# Reading a Helical Interface: Edits to a Minibinder for a Pseudomonas RES Domain Protein

How do two helices hold a surface that is part grease, part exposed backbone and part charge? The target is a RES domain-containing protein from Pseudomonas. Its site offers nonpolar side chains (Leu56, Phe64, Leu160, Leu161), backbone groups open to hydrogen bonding around Ala59 and Ala60, and charges of both signs, including Asp50, Asp65 and Arg130. A binder has to satisfy all three without crowding any of them.

The target sequence is: MNPLPWDKHWYAWRLDPEVYGGTWDSGIGSKLKGGRWNIPGRRVVYASVDPSSAILEVAANRSFDALDREPYVLTCFEVISDAKVKIVQPEEVPNPYWLSPAQPSPNQQLFADALLAEHPFVLIPSAATRHSWNLLVSCDLAEGQFRMVSQERFGLDTRLLAEMALV

The binder is an 81-residue helical minibinder, and its helices 2 and 3 make most of the contacts. The starting sequence is: MKEEMEELIEQVREVIKNGKNDPEAERKLLSALRVYRIYSRRVETEKNPEKKAFAKNLSEKAKEMAETLLEELKEQQKERQ

Modelled complex:
């Protein structure tokens, strides 16, 4: 999937527990603990360019039961049309195994954190949903350049849990 | 679609049975498979066109994620032999 055109409004999605829906744009978790693409100290919002990918990121990284046990919200936000976005191709990542489910390498984190120090928005191909992108927002640099469009409750239909146990 | 789902489930069972998989990759595969199964059924019962299109998109992406992880696990098992 190709990135959105430079001069168009961008939309991105993220899924959060409802209790944290009001702080969807804070980047506090990534600042405190780092993330796949940043070291601790930088407020970074991780998002997907489509809502299905945002849901699958959470489903893949948390237990399936977590999505059932508490309410979640799906936040859609937009990025202003003249925002500067750095696009990272897979071959630019200094870890050829960056799709690995293990902890991200320090080199991978330092590489992307350096980009987030200079670019308010970074697009990186999604490891979880091939042919889609993650949008990383460097919160301090991106202030005033992105805003919520909608936030709605999301939940899986749990009536299929007994059937899922057969796998 | 139902036939494809049954084939995918059987391949997943075989990969799990062969064992020695990376636990995180296996968990992600199972999570993707569950999303695929749930939303494939939602497509069949949903009457609202927008919700149906959403369920179809989510099920298709979940299927793709599961197939990718399955192939990666199969490759890893072949390299250990």
């Amino acid at each position: 999937m190709n990135p959105l055109p430079w001069d168009k409004h961008w939309y991105a999605w993220r899924l959060d527990p409802e209790v944290y829906g009001g702080t969807w744009d804070s980047g506090i978790g990534s600042k405190l603990k780092g993330g796949r693409w940043n070291i601790p100290g930088r407020r970074v919002v991780y998002a997907s360019v489509d809502p299905s990918s945002a849901i699958l990121e959470v489903a893949a990284n948390r237990s399936f039961d977590a999505l059932d046990r508490e309410p979640y919200v799906l936040t859609c936000f937009e990025v202003i049309s003249d925002a500067k976005v750095k696009i990272v191709q897979p071959e630019e990542v200094p870890n050829p195994y960056w799709l690995s489910p293990a902890q991200p390498s320090p080199n991978q984190q330092l590489f992307a954190d350096a980009l987030l120090a200079e670019h308010p928005f970074v697009l990186i191909p999604s490891a979880a949903t091939r042919h889609s992108w993650n949008l990383l927002v460097s919160c301090d640099l991106a202030e005033g350049q992105f805003r919520m469009v909608s936030q709605e409750r999301f939940g899986l239909d749990t009536r299929l849990l007994a059937e899922m146990a057969l796998v | 679609m139902k036939e494809e789902m049954e084939e995918l489930i059987e391949q997943v069972r075989e990969v799990i049975k062969n064992g020695k998989n990376d636990p995180e990759a296996e968990r992600k595969l199972l999570s993707a498979l569950r999303v695929y199964r749930i939303y494939s059924r939602r497509v069949e019962t949903e009457k609202n066109p927008e919700k149906k299109a959403f369920a179809k998109n989510l099920s298709e992406k979940a299927k793709e994620m599961a197939e990718t992880l399955l192939e990666e696990l199969k490759e890893q098992q072949k390299e250990r032999q």

Structures and binding outcomes here are all computed from models; none is a measurement. Each design edits the parent sequence, meaning the best one so far, and an edit is carried forward only if it is predicted to bind better.

1. How would you characterise the predicted binding outcome of Ile38Leu, in helix 2? Improved binding, by a plain margin, so Leu38 joins the parent sequence. Ile38 touches the target's Phe64 and Leu160; Leu38 keeps Phe64 and reaches Leu156 and Leu161 instead. Nearby, the binder's Leu30 and Leu33 now meet the target's Leu166, and Arg34 forms a salt bridge with its Asp65. Leucine probably suits this nonpolar patch because its differently branched side chain reaches more of it.

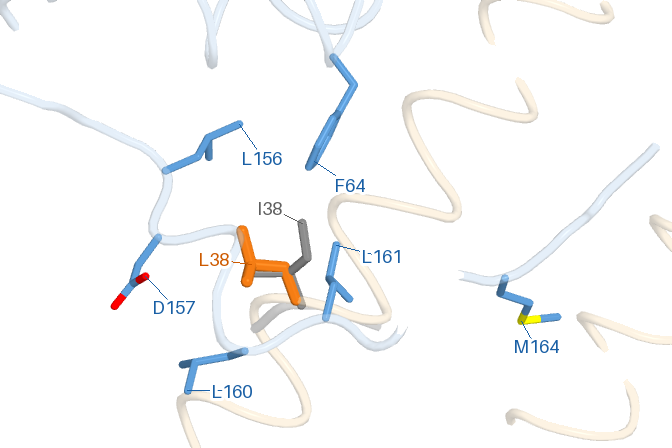
Close-up of Ile38Leu, with the old side chain gray, the new one orange and target residues including Phe64, Leu156 and Leu161 blue. Only one of the repeated predictions is pictured each time, with dashes for its possible hydrogen bonds; only those that persist from model to model count as bonds in the text.

2. What do Phe54Val, Thr68Val and Leu69Phe, all in helix 3, do together to the predicted affinity for the target? They lower it greatly, and the parent sequence stands. In the parent, Phe54 lies against the target's Pro51 and Ile55, Thr68 grazes Arg130, and Leu69 rests on Pro101. The model of the edited design is too uncertain to show what replaces these contacts. Losing the large aromatic at 54 may matter, but the three edits come together and none can be singled out.

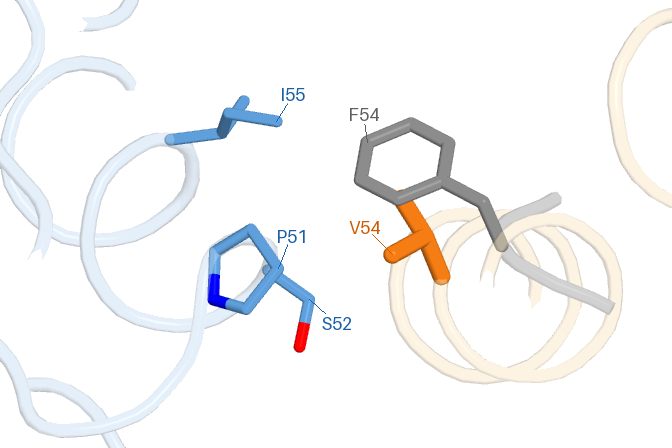
Close-up of Phe54Val, with the target's Pro51, Ser52 and Ile55.

3. Does Arg42Glu, in helix 2, strengthen or weaken the predicted complex with the target? It does neither, so the parent keeps Arg42. That arginine only brushes the target's Asp157 and Leu160. Glu42 sits near Asp157, with like charges facing each other, while Leu30 and Leu33 lose their contact with the target's Leu166 and Arg27 gains a hydrogen bond to the backbone of Asn61. Position 42 probably lies too far toward the edge for its charge to count for much.

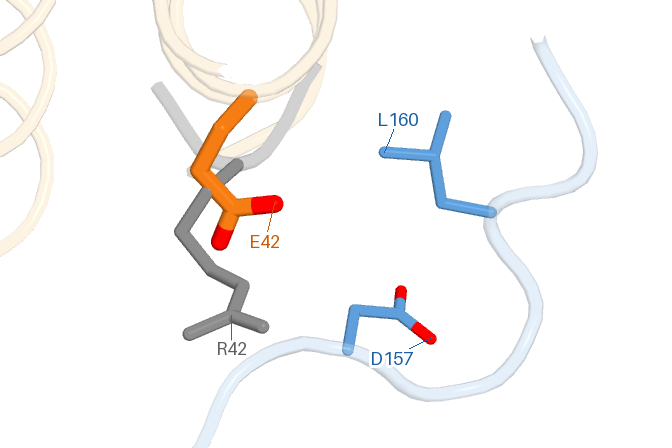
Close-up of Arg42Glu, with the target's Asp157 and Leu160.

4. True or false: the variant carrying Ile9Trp (helix 1), Tyr39Trp (helix 2) and Leu58Tyr (helix 3) is predicted to bind the target less tightly than the parent sequence does? True, and by a large margin; the parent is unchanged. There, Ile9 just reaches the target's Leu166, Tyr39 lies on Leu156, and Leu58 nestles among Ser52, Ile55 and Leu56. No reliable model shows where the new side chains go. Three larger aromatics may simply be too bulky, though the design cannot say which of them does the harm.

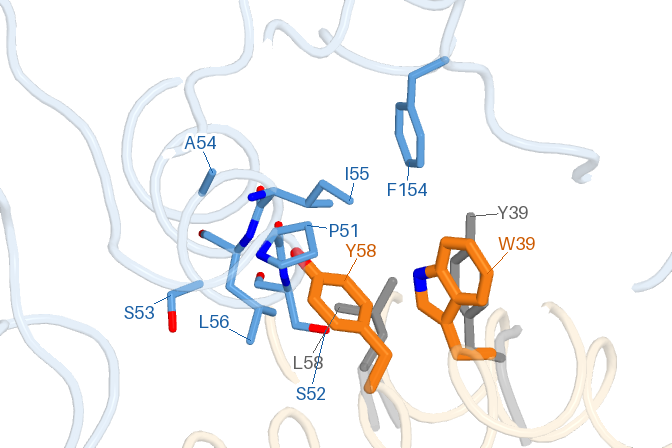
Close-up of Leu58Tyr and Tyr39Trp, laid onto the earlier design's pose, with target residues including Ser52, Ile55, Leu56 and Phe154.

5. How would you characterise the predicted binding outcome of Arg34Gly, in helix 2? Impaired binding, by a plain margin, so Arg34 stays. In the parent sequence, Arg34 lies along the target's Phe64 and forms a salt bridge with Asp65. Gly34 has only a glancing contact with Phe64 and no charge to offer Asp65. The binder's Ser31 also loses its hydrogen bond to the backbone of Phe64. The likeliest reason is the missing side chain, which supplied both the contact and the charge.

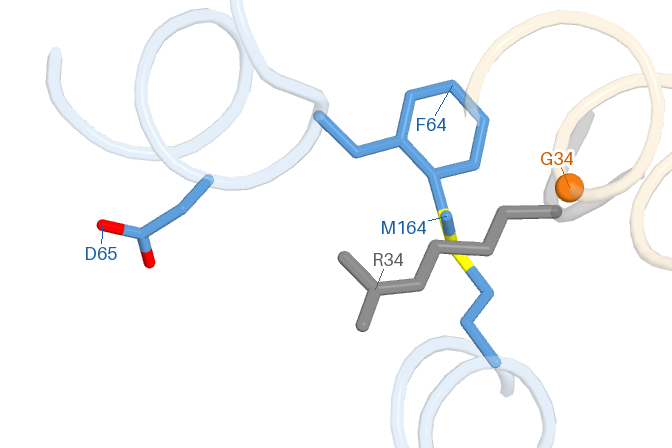
Close-up of Arg34Gly, with the target's Phe64, Asp65 and Met164.

6. What does Ala62Val, in helix 3, do to the predicted affinity for the target? It lowers it greatly, and Ala62 stays. The alanine touches the target's Leu56; the valine touches Phe64 instead. Around it, the binder's Arg27 gives up its hydrogen bond to the backbone of Ala60 and bonds with the target's Ser63 and Asp65. Those new polar contacts do not rescue the design. Valine is only slightly larger than alanine, so space here may be very tight.

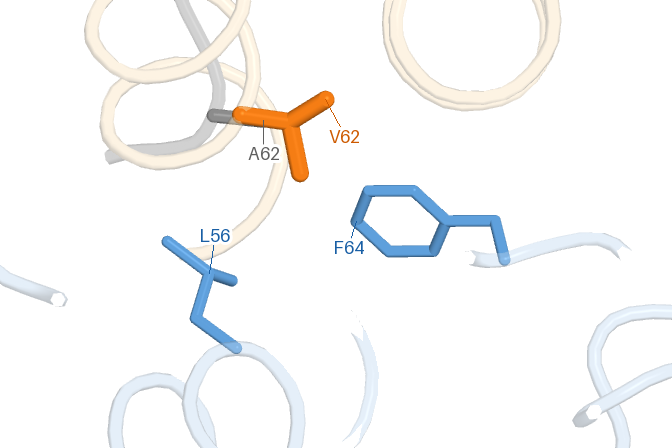
Close-up of Ala62Val, with the target's Leu56 and Phe64.

7. Does Ser31Tyr, in helix 2, strengthen or weaken the predicted complex with the target? It weakens it greatly, so Ser31 stays. The serine's side chain hydrogen-bonds to the backbone of the target's Ala59 and Phe64. Tyr31 loses both bonds and lies against Phe64. The binder's Arg34 also loses its salt bridge with Asp65, and Leu38 its contact with Leu156. A bulky ring probably displaces neighbours that a small serine leaves in place.

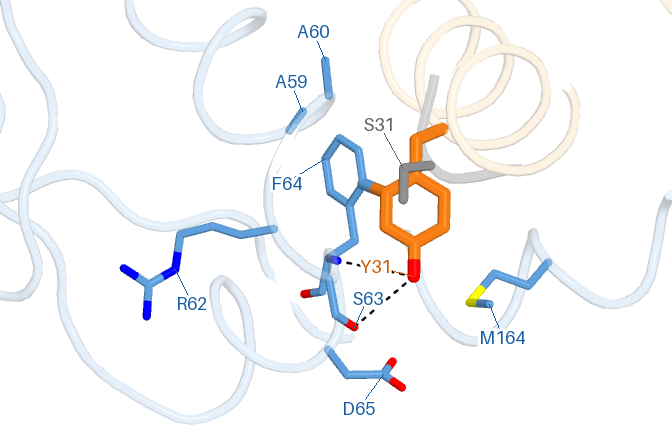
Close-up of Ser31Tyr, with target residues including Ala59, Phe64 and Asp65.

8. True or false: the Asn57Leu variant, edited in helix 3, is predicted to bind the target less tightly than the parent sequence does? True, by a plain margin, and Asn57 stays. The asparagine hydrogen-bonds to the target's Ser52; Leu57 only skims that residue. The binder's Lys61 gains a salt bridge with Asp50, but Arg34 loses its own with Asp65. Leucine cannot hydrogen-bond through its side chain, which probably makes it a poor partner for a serine.

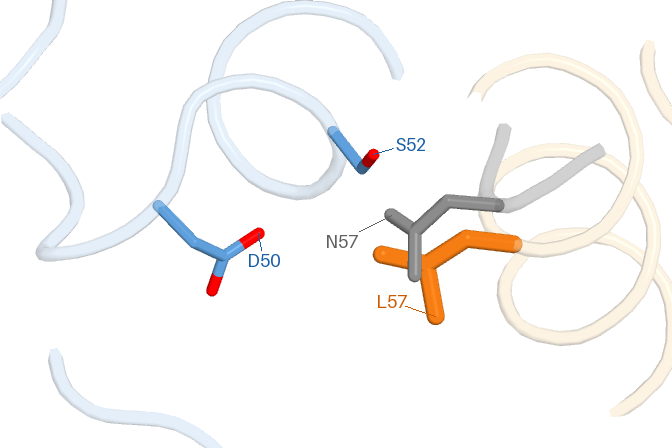
Close-up of Asn57Leu, with the target's Asp50 and Ser52.

9. How would you characterise the predicted binding outcome of Ala62Met, in helix 3? Impaired binding, by a large margin, so the parent sequence keeps Ala62 and its contact with the target's Leu56. The model does not place Met62 reliably, so its contacts cannot be read. Valine fares just as badly at this position, and both results fit the idea that there is little room for anything larger than alanine.

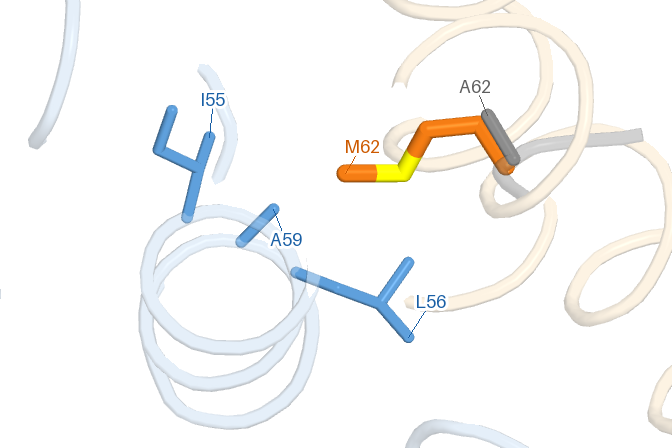
Close-up of Ala62Met, with the target's Ile55, Leu56 and Ala59.

10. What does Glu64Ile, in helix 3, do to the predicted affinity for the target? It leaves it about unchanged, and Glu64 stays. In the parent sequence this glutamate is only marginally in contact with the target's Arg130, and Ile64 has no lasting contact at all. Elsewhere, the binder's Arg13 gains a hydrogen bond to the backbone of Ala165 while Arg41 loses one to the backbone of Leu160. With so little contact to lose, the exchange probably costs little.

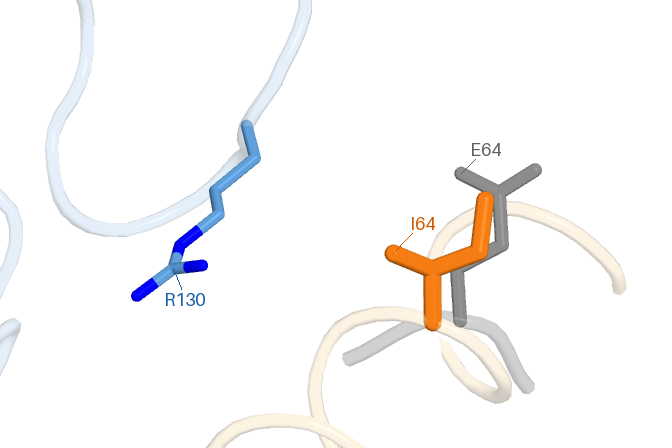
Close-up of Glu64Ile, with the target's Arg130.

11. Does Arg27Asp, in helix 2, strengthen or weaken the predicted complex with the target? It weakens it greatly, so Arg27 stays. The arginine's side chain hydrogen-bonds to the backbone of the target's Ala60, whereas Asp27 holds no steady contact. Aspartate is shorter and carries the opposite charge, so it probably cannot do the arginine's job.

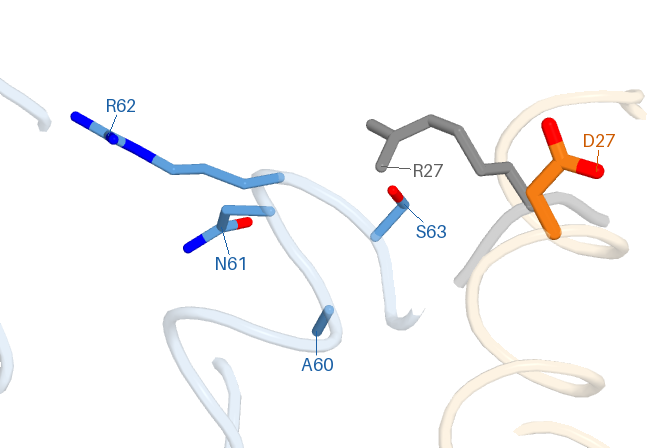
Close-up of Arg27Asp, with the target's Ala60, Asn61, Arg62 and Ser63.

12. True or false: the Asn57Asp variant, edited in helix 3, is predicted to bind the target less tightly than the parent sequence does? False; it is predicted to bind more tightly, by a plain margin, and Asp57 is carried forward. Like the asparagine, it hydrogen-bonds to the target's Ser52. It also sits near Asp50, a like charge that should count against it, and the binder's Lys61 loses contact with Ser52. Keeping a polar partner for Ser52 fits the result, but the contacts do not explain why aspartate outdoes asparagine.

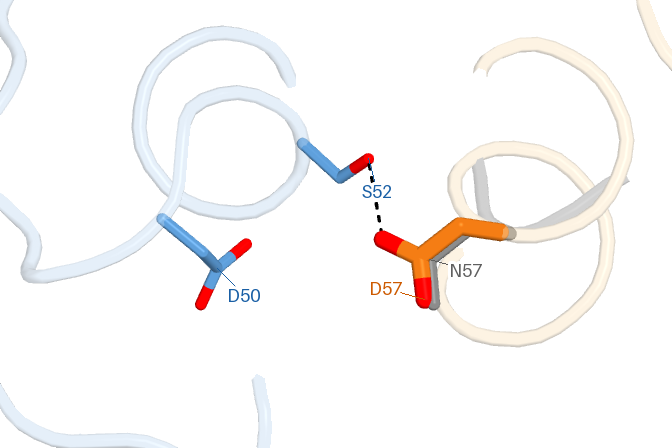
Close-up of Asn57Asp, with the target's Asp50 and Ser52.

13. How would you characterise the predicted binding outcome of Leu58Gln, in helix 3? Impaired binding, by a large margin, so Leu58 stays. The leucine sits against the target's Ser52, Ile55 and Leu56, while its backbone hydrogen-bonds to Ser52. Gln58 bonds to the backbone of Ser52 through its side chain and still touches Ser52 and Ile55, but it loses Leu56. A polar side chain is probably a poor match for this greasy spot.

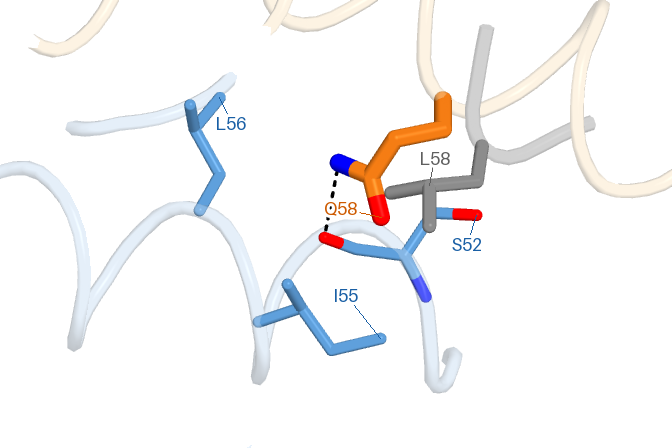
Close-up of Leu58Gln, with the target's Ser52, Ile55 and Leu56.

14. What do Ala32Ile and Arg42Lys, in helix 2, and Met65Phe, in helix 3, do together to the predicted affinity for the target? They raise it, by a plain margin, and all three are carried forward. Ala32 has no steady contact, whereas Ile32 meets the target's Leu56, Ala59 and Ala60. Phe65 keeps Met65's contacts with Ala60 and Ala128 but gives up Leu56. Lys42, like Arg42, merely grazes Asp157. The added nonpolar contact at 32 may help, but no design separates the three edits.

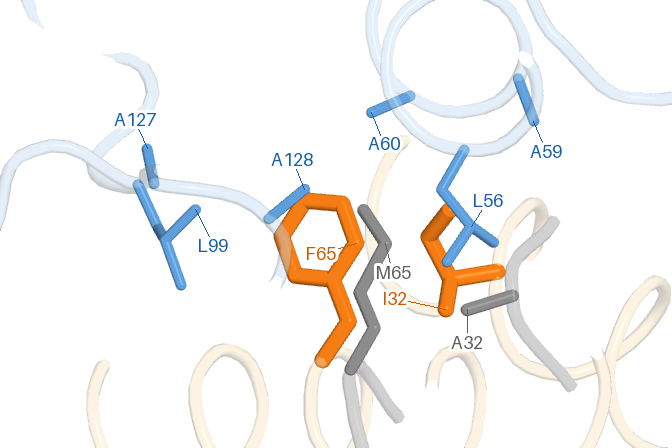
Close-up of Met65Phe and Ala32Ile, with target residues including Leu56, Ala59, Ala60 and Ala128.

15. Does Val35Ile, in helix 2, strengthen or weaken the predicted complex with the target? It does neither, and Val35 stays. The valine touches the target's Leu56 and Phe64; Ile35 keeps both and adds Ala59. Meanwhile the binder's Arg27 loses its hydrogen bond to the backbone of Ala60. The small nonpolar gain may be offset by that loss.

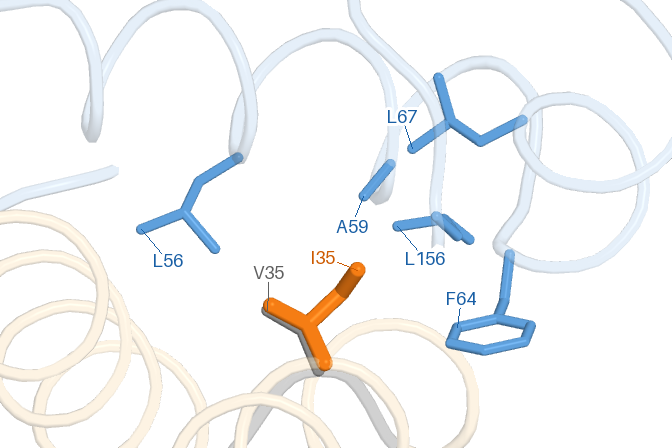
Close-up of Val35Ile, with target residues including Leu56, Ala59 and Phe64.

16. True or false: the Thr45Ile variant, edited in helix 2, is predicted to bind the target less tightly than the parent sequence does? False; predicted binding is roughly equal, and Thr45 stays. The threonine scarcely meets the target's Leu160, while Ile45 makes firm contact with it. The binder's Leu38 also gains Leu160 but loses Thr158. More nonpolar contact at this spot does not seem to add much.

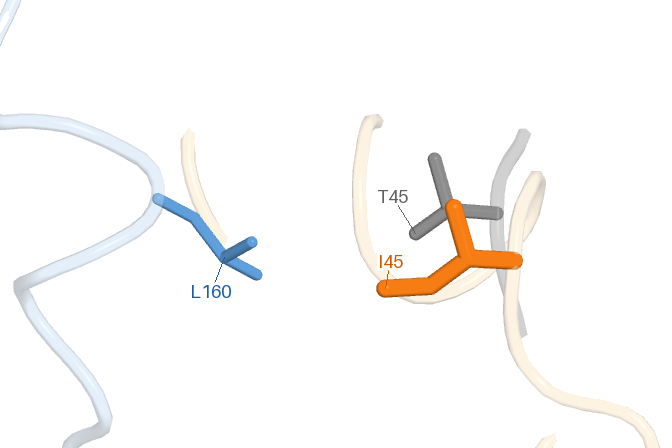
Close-up of Thr45Ile, with the target's Leu160.

The overall best is therefore the design carrying Ile38Leu, Asn57Asp, Ala32Ile, Arg42Lys and Met65Phe. It is predicted to bind far more tightly than the starting sequence, through a confidently modelled interface. Its sequence is: MKEEMEELIEQVREVIKNGKNDPEAERKLLSILRVYRLYSRKVETEKNPEKKAFAKDLSEKAKEFAETLLEELKEQQKERQ

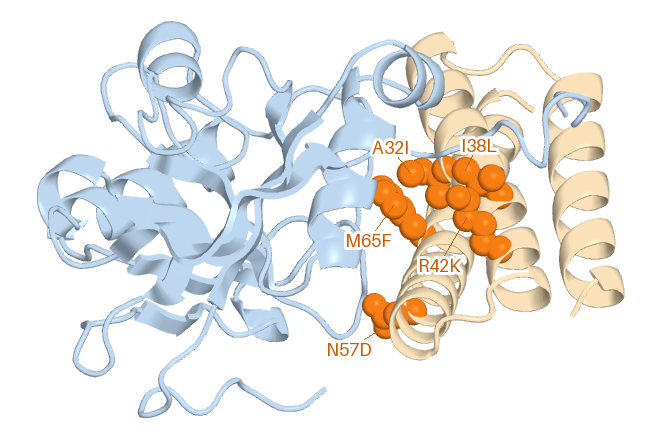
The whole final complex, with the target pale blue, the binder pale orange and the side chains that differ from the start shown as orange spheres.

What does this target want from a binder? The predictions favor a nonpolar core that fits closely. Leucine does well at 38 and 58, and valine or isoleucine serves equally at 35. Isoleucine at 32 and phenylalanine at 65 look favorable, but they arrive together with Lys42, so their separate worth is unknown. Phe54 and Tyr39 are probably worth keeping, though each is tested only alongside other edits.

Around that core, the predictions favor side chains matched to their partners: arginine at 34, beside Phe64 and Asp65; a small serine at 31, for the backbone of Ala59 and Phe64; and a polar residue at 57, facing Ser52, with aspartate ahead of asparagine. Arginine at 27 is far better than aspartate, yet its bond to the Ala60 backbone can vanish without a clear penalty, as the Val35Ile design shows.

What should be avoided? Bulk at 62, where both valine and methionine fail badly in the predictions; a large ring at 31; a negative charge at 27; a nonpolar side chain at 57; and a polar one at 58. Positions 42, 45 and 64 tolerate the single edits tried there, so they offer freedom but little predicted gain.